Researcher: The target is NADH:FAD oxidoreductase from Alphaproteobacteria: MGSIIRKKRDNIDISTFWNAIGHRPSGITLVTANGENGSAGFLALSTAHVTATPPTMLVSIEKKTSALKAILESNHFAINILPLGTEELVNSFAGKGDLKGAERFDPKLWTIMSSGAPIYNSAVMAMDCMVEEVIERKSVSIVIGQVIDLLINQDQSAIIYYKGNYRSLPEKN

The starting minibinder is: MELTKEEKVRAAIEALRSYLENAKTPQDRARGFARVGRRVLEAFSDPDEAIALLERLLEIAGDDHLAQVHFESSLEMAARRRR

Predicted structure:
């Protein structure tokens, strides 16, 4: 029984690729925008910084993702890192539960900052972005945005996605 | 029948004033300003014409921070067309 799985080019199928991505521990990221038909969002594993000078982020988004239309219509998006205790919200955006579309944006829990994109009040961190550039690549759009506002909630702890599961970080001593 | 240049300018200004006066939430305001900016960029392929109108819209919007953010973004997009 080997402890290492290795796959070369033609043997890297879709499920193998996503399994490999799942071995990178990450926060649960909700990317949001306020489009013509209301607020929209999707769970993203594909956010990254581009540079700090000026502060710039990217998100790789499947073209079929309904939230992409909202981002392009509004020319903005927000990146929200979700805290512990929001698993119901995560499930809602994963296509589970009773709430659909804009109903998922309870105004008691969501606000805006500078762009009008939905910001989760209790996010571990949120970045408010204006779209700078969109790069079409295969089935995705890479959306690059300049960060024009941000918040950090120092008392919040993140949900961690690792090996297909939601986990918590150990408490400090 | 397609709108004249003057009709497009008037429509953009009227839409901005309506959002400034009538939008009930900050989200509705942001949505409106994004829509106005997008329509100006769509209506005027000449980037200099789009820039001139967007600058006029900024002047009309005054101190509205949401409008400033959105119309400045639209201006940057129009300027990229020039280059």
């Amino acid at each position: 029984m080997g402890s290492i799985i290795r796959k070369k080019r033609d043997n890297i199928d879709i499920s193998t690729f996503w399994n490999a991505i799942g071995h990178r521990p990450s926060g649960i990221t909700l990317v949001t925008a306020n489009g013509e038909n209301g607020s929209a969002g999707f769970l993203a594993l594909s956010t990254a910084h581009v540079t700090a000078t000026p502060p710039t982020m990217l998100v790789s988004i499947e073209k079929k993702t309904s939230a992409l239309k909202a981002i392009l219509e509004s020319n903005h998006f927000a990146i929200n890192i979700l805290p512990l205790g929001t698993e119901e919200l995560v499930n809602s955006f994963a296509g589970k539960g009773d709430l659909k579309g804009a109903e998922r944006f309870d105004p008691k829990l969501w606000t805006i900052m500078s762009s009008g994109a939905p910001i989760y009040n209790s996010a571990v961190m949120a970045m408010d972005c204006m779209v700078e550039e969109v790069i079409e690549r295969k089935s995705v759009s890479i959306v690059i945005g300049q960060v024009i506002d941000l918040l950090i909630n120092q008392d919040q702890s993140a949900i961690i996605y690792y090996k297909g599961n939601y986990r918590s970080l150990p408490e400090k001593n | 029948m397609e709108l004249t240049k003057e009709e497009k300018v008037r429509a953009a200004i009227e839409a901005l004033r309506s959002y400034l006066e009538n939008a009930k939430t900050p989200q509705d305001r942001a949505r409106g300003f994004a829509r106005v900016g997008r329509r100006v960029l769509e209506a005027f392929s000449d980037p200099d014409e789009a820039i001139a109108l967007l600058e006029r819209l900024l002047e009309i919007a005054g101190d509205d921070h949401l409008a400033q953010v959105h119309f400045e973004s639209s201006l940057e997009m129009a300027a990229r067309r020039r280059r």

Modeller: All structures and effects on binding here are computed predictions, not measurements.

Researcher: True or false: the A30I/R80S variant is predicted to bind less tightly than the starting design.

Modeller: True, far less tightly. Binder A30, in helix 2, grazes target S115 and G116, while R80, in helix 4, forms a salt bridge with target E133. The variant cannot be placed reliably. Isoleucine may crowd the loop, and serine cannot supply the charge, so either could be responsible. The start remains the working design.

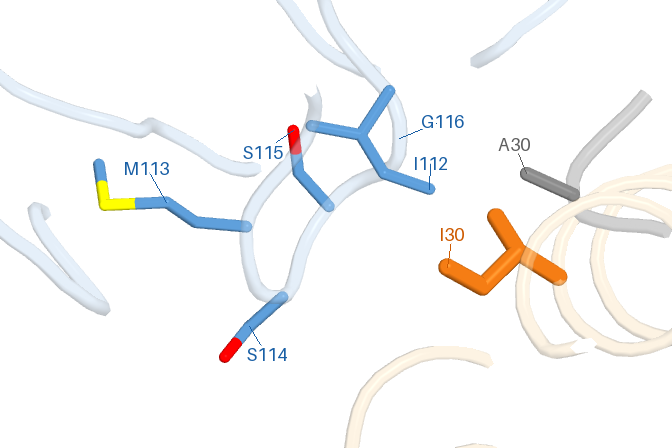
A30I beside target I112 to G116, with the old side chain gray, the new one orange and target residues blue. Dashes in these pictures mark polar contacts in a single prediction; the text counts only contacts that most of the models share.

Researcher: What verdict would you give R31A/A34V?

Modeller: Unfavourable; predicted binding falls sharply, so neither edit stays. Binder R31 hydrogen-bonds to target N34 and the G35 backbone and rests against E36, while binder A34 sits against target S74. No dependable pose emerges afterwards. Alanine probably cannot reach that loop, and branched valine may fit poorly at 34.

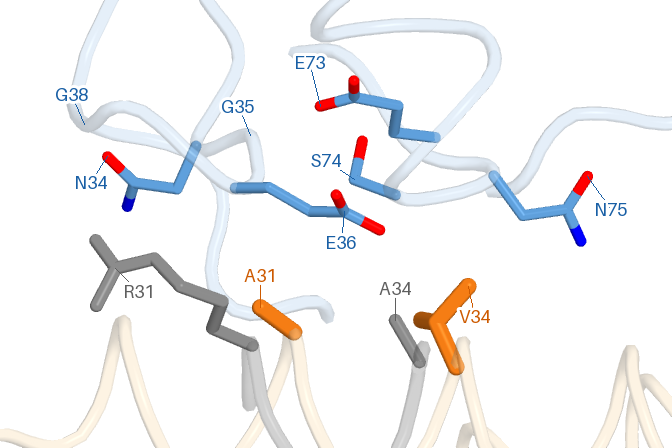
R31A/A34V with target N34 to E36 and E73 to N75.

Researcher: Does P26F/V69L leave affinity intact?

Modeller: Yes, predicted affinity is about the same. Binder F26 adds target S115 and G116 to proline's contact with I112, and binder L69 meets target S114, M130 and I148 just as valine does. Hydrogen bonds elsewhere are both gained and lost, and binder E76 approaches the like-charged target E132. These effects may cancel, and the working design is unchanged.

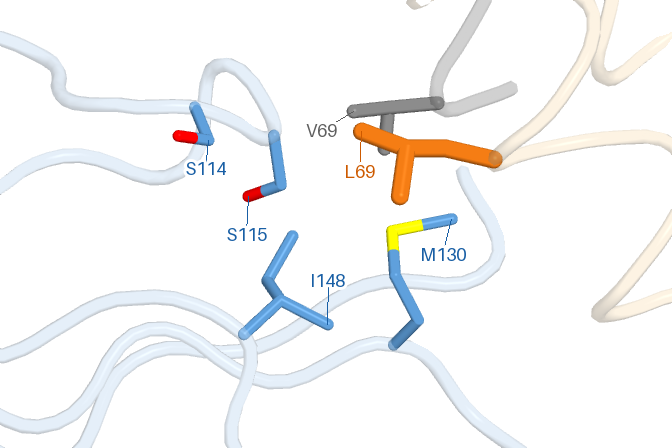
V69L among target S114, S115, M130 and I148.

Researcher: With R31M/R38K, is binding tightened or loosened?

Modeller: Tightened, by the look of the prediction. Binder M31 gives up arginine's hydrogen bonds and lies across target G35, E36, E73 and S74. At binder 38, a salt bridge to target E36 and a hydrogen bond to the E73 backbone give way to a bond with the L72 backbone. Binder R35 also settles against target E36. Flexible methionine may fill the space between the target's loop and helix, though neither edit is isolated. Both enter the working design.

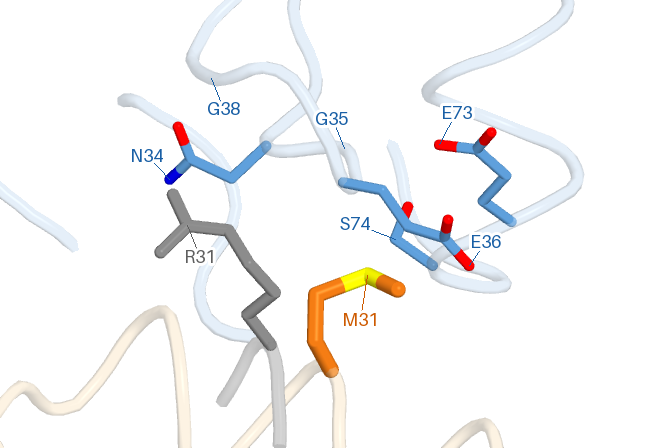
R31M with target N34 to E36, E73 and S74.

Researcher: I'm curious whether K38R/H65D leaves the target bound more firmly than the working design does.

Modeller: No, less firmly in the model, so it is dropped. Binder 38 leaves the target's L72 backbone for M113 and a salt bridge with D149. Binder 65, previously without a steady partner, pairs with target K108. These new partners suggest a shifted binder, whose salt bridges may not compensate for the fit it loses.

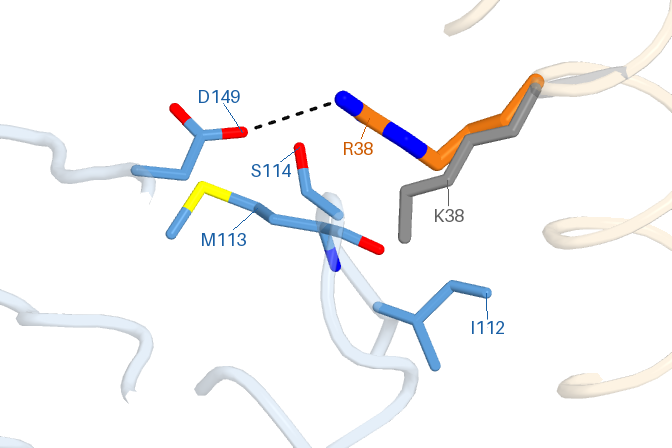
K38R near target I112 to S114 and D149, with the old binder laid onto the new pose.

Researcher: True or false: R35F/K38M binds less tightly than the working design.

Modeller: True; it is predicted to bind far less tightly and is discarded. The edits remove binder R35's salt bridge to target E36 and binder K38's hydrogen bond to the target's L72 backbone, and the pose becomes uncertain. Nonpolar side chains probably suit these oxygen partners poorly.

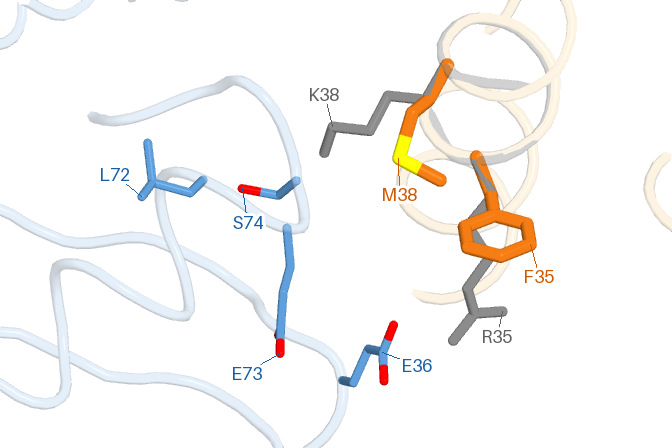
R35F/K38M laid onto the earlier pose, beside target E36 and L72 to S74.

Researcher: What is your verdict on M31Q/E76L?

Modeller: Unfavourable; computed binding goes down steeply, and neither edit is kept. Binder M31 spans the target's loop and helix, whereas E76 only brushes target Q146. Polar glutamine may replace methionine's packing badly, but without a trustworthy pose, leucine cannot be cleared.

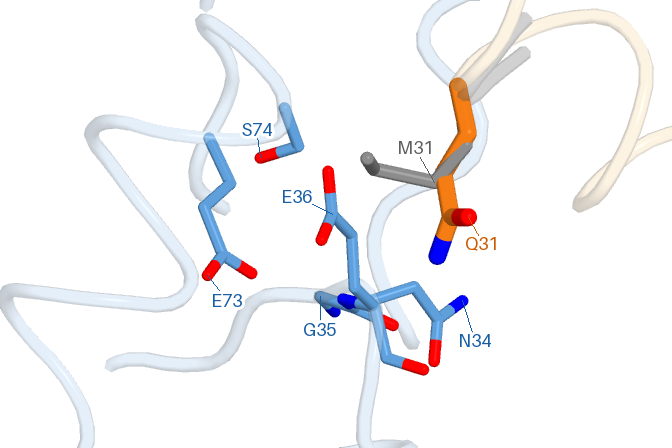
M31Q with target N34 to E36, E73 and S74.

Researcher: Does affinity survive K38F/M77V intact?

Modeller: No, predicted affinity drops greatly, so the working design stands. Phenylalanine cannot make lysine's hydrogen bond to the target's L72 backbone. Binder M77 lightly meets target N75 and V131, and valine is shorter and less suited to a helix. Either could matter, since the variant has no settled placement.

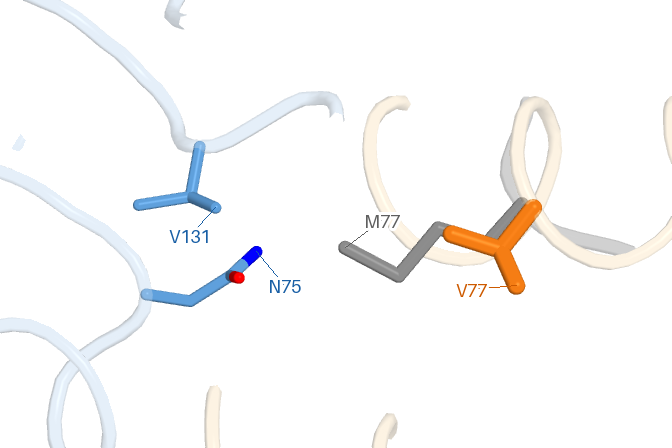
M77V laid onto the earlier pose, near target N75 and V131.

Researcher: Does K38P/E76R tighten or loosen binding?

Modeller: It loosens predicted binding greatly and is set aside. Binder P38 loses the bond to target L72 and finds no steady replacement, while binder R76 skims target Q146 as glutamate does. Proline, lacking a backbone NH, may also distort helix 2.

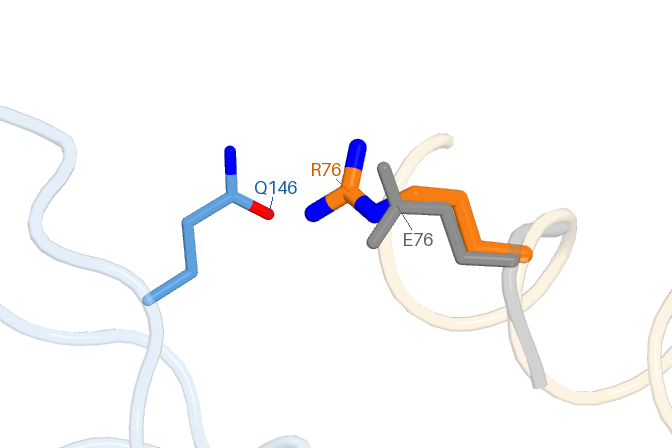
E76R beside target Q146.

Researcher: I'd like your insight on whether V69F/R80Q holds the target more firmly.

Modeller: No, far less firmly in the prediction, so it is not retained. Binder V69 nestles among target S114, M130 and I148, and R80 pairs with target E133. The variant's pose is unresolved. A site that tolerates leucine may be too small for phenylalanine, but glutamine also removes the charge at 80.

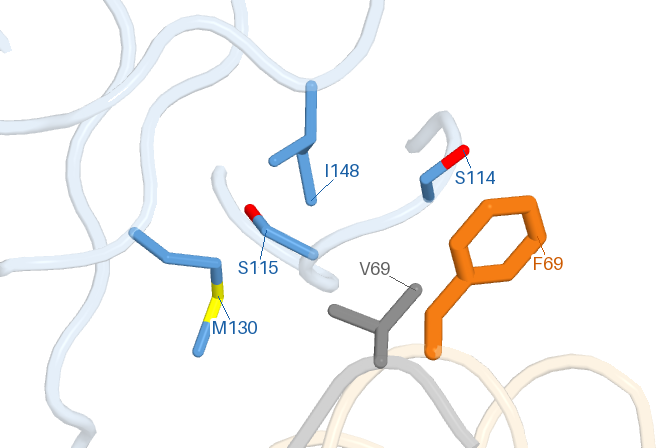
V69F among target S114, S115, M130 and I148.

Researcher: True or false: M31R/H65D binds less tightly than the working design.

Modeller: True, as modelled, so neither edit carries forward. Binder R31 hydrogen-bonds to the target's G35 backbone but lacks methionine's packing against E73 and S74. Binder R35 loses its packing against target E36, and the previously unengaged binder 65 just reaches target S114. This fits a benefit from methionine, although H65D accompanies both this reversal and K38R and could contribute to both losses.

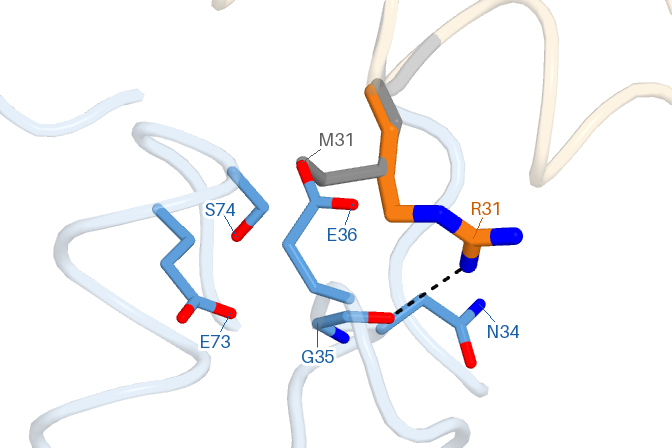
M31R with target N34 to E36, E73 and S74.

Researcher: What verdict does L66M/E76S get?

Modeller: Favourable; predicted binding goes up, and both edits join the working design. Their own contacts don't explain it. Binder 66 trades packing against target S115 for glancing contacts along I112 to G116, and binder 76 loses its faint touch on target Q146. Elsewhere, binder S73 gains a hydrogen bond to the target's V131 backbone and binder M77 settles against V131, while binder Q27 and R35 lose some packing. Helix 4 may simply seat better.

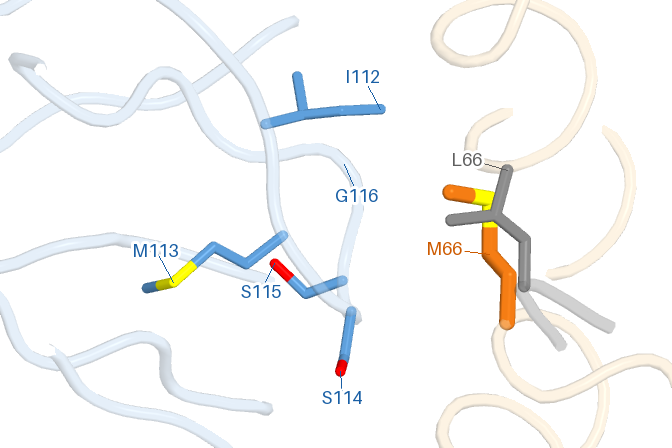
L66M beside target I112 to G116.

Researcher: Does R35H/R80E leave affinity intact?

Modeller: No, expected affinity drops sharply, and the edits are dropped too. In the working design, binder R35 and R80 form salt bridges with target E36 and E132 respectively, and R80 also bonds to the E132 backbone. Neither replacement holds a steady contact. Histidine is shorter and mostly neutral, and glutamate is probably repelled by the target's acidic E132 and E133.

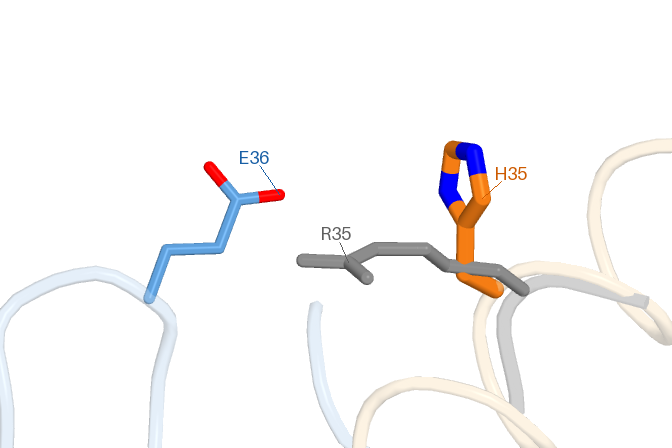
R35H beside target E36.

Researcher: With A30V/S73F, is binding tightened or loosened?

Modeller: Greatly loosened, the prediction suggests, so the working design stays. Binder 30 goes from grazing target S115 and G116 to leaning on target H76. Binder F73 lies against target M130 and V131 but loses serine's hydrogen bonds to N75 and the V131 backbone. Added bulk may disturb a close fit at either position.

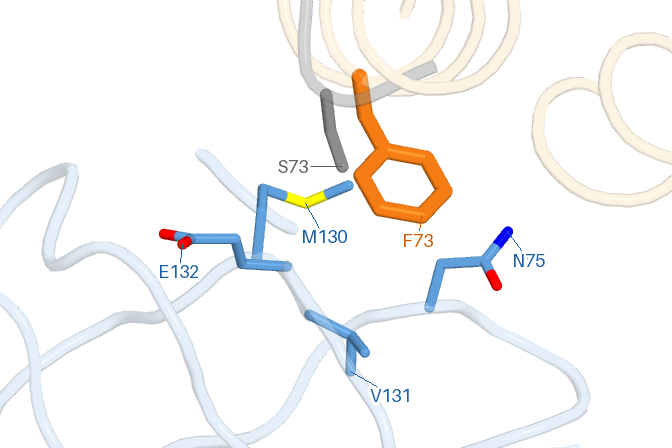
S73F with target N75 and M130 to E132.

Researcher: I'm curious whether A34G/K38L leaves the target more firmly bound.

Modeller: No, less firmly as computed, so it is not adopted. Binder G34 only skims target E73 to N75, where alanine sits snugly on S74. Binder L38 touches target N75 but loses lysine's hydrogen bonds, which in the working design reach the backbones of target L72 and E73. Binder M31 also loses target E73 and S74, and binder S73 its bond to target N75. Glycine's flexibility and the missing amine may both loosen this region.

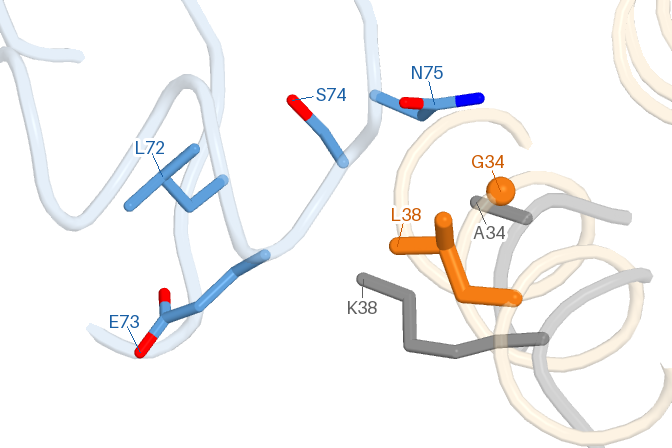
A34G/K38L beside target L72 to N75.

Researcher: Which design is best overall?

Modeller: The one carrying R31M/R38K/L66M/E76S, predicted to bind far better than the start, with a confidently modelled interface: MELTKEEKVRAAIEALRSYLENAKTPQDRAMGFARVGKRVLEAFSDPDEAIALLERLLEIAGDDHMAQVHFESSLSMAARRRR

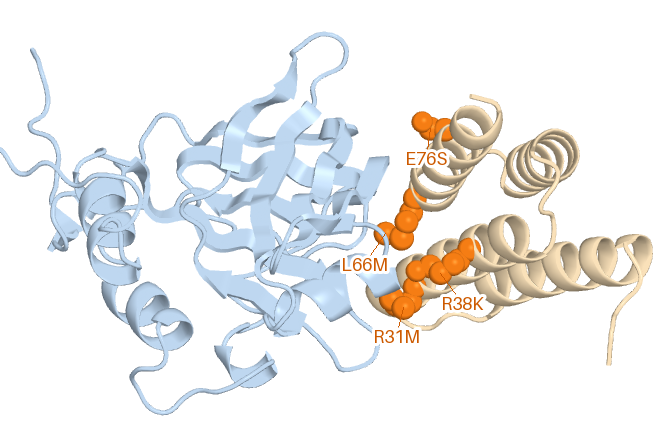
The final complex, with the target pale blue, the binder pale orange and side chains that differ from the start as orange spheres.

Researcher: What does this target want from a binder?

Modeller: The edits come in pairs, so individual preferences are inferences. On binder helix 2, the predictions favour flexible, nonpolar M31 across the target's loop and helix, alanine at 30 and 34, positive R35 facing target E36, and K38 donating hydrogen bonds to the target's L72 and E73 backbone.

On helix 4, they favour a modest aliphatic side chain, valine or leucine, at 69 against target M130 and I148. They also favour small, polar S73 by target N75 and V131, M77 against target V131 and E132, and positive R80 by target E132. Binder H65 and H70 hydrogen-bond to the target's S114 and S115, while M66 and S76 appear to help indirectly as a pair.

The predictions disfavour variants that add bulk at binder 30, put aromatic rings at 69 or 73, place aspartate at 65, introduce proline or glycine within helix 2, or remove the positive charge at 35, 38 or 80.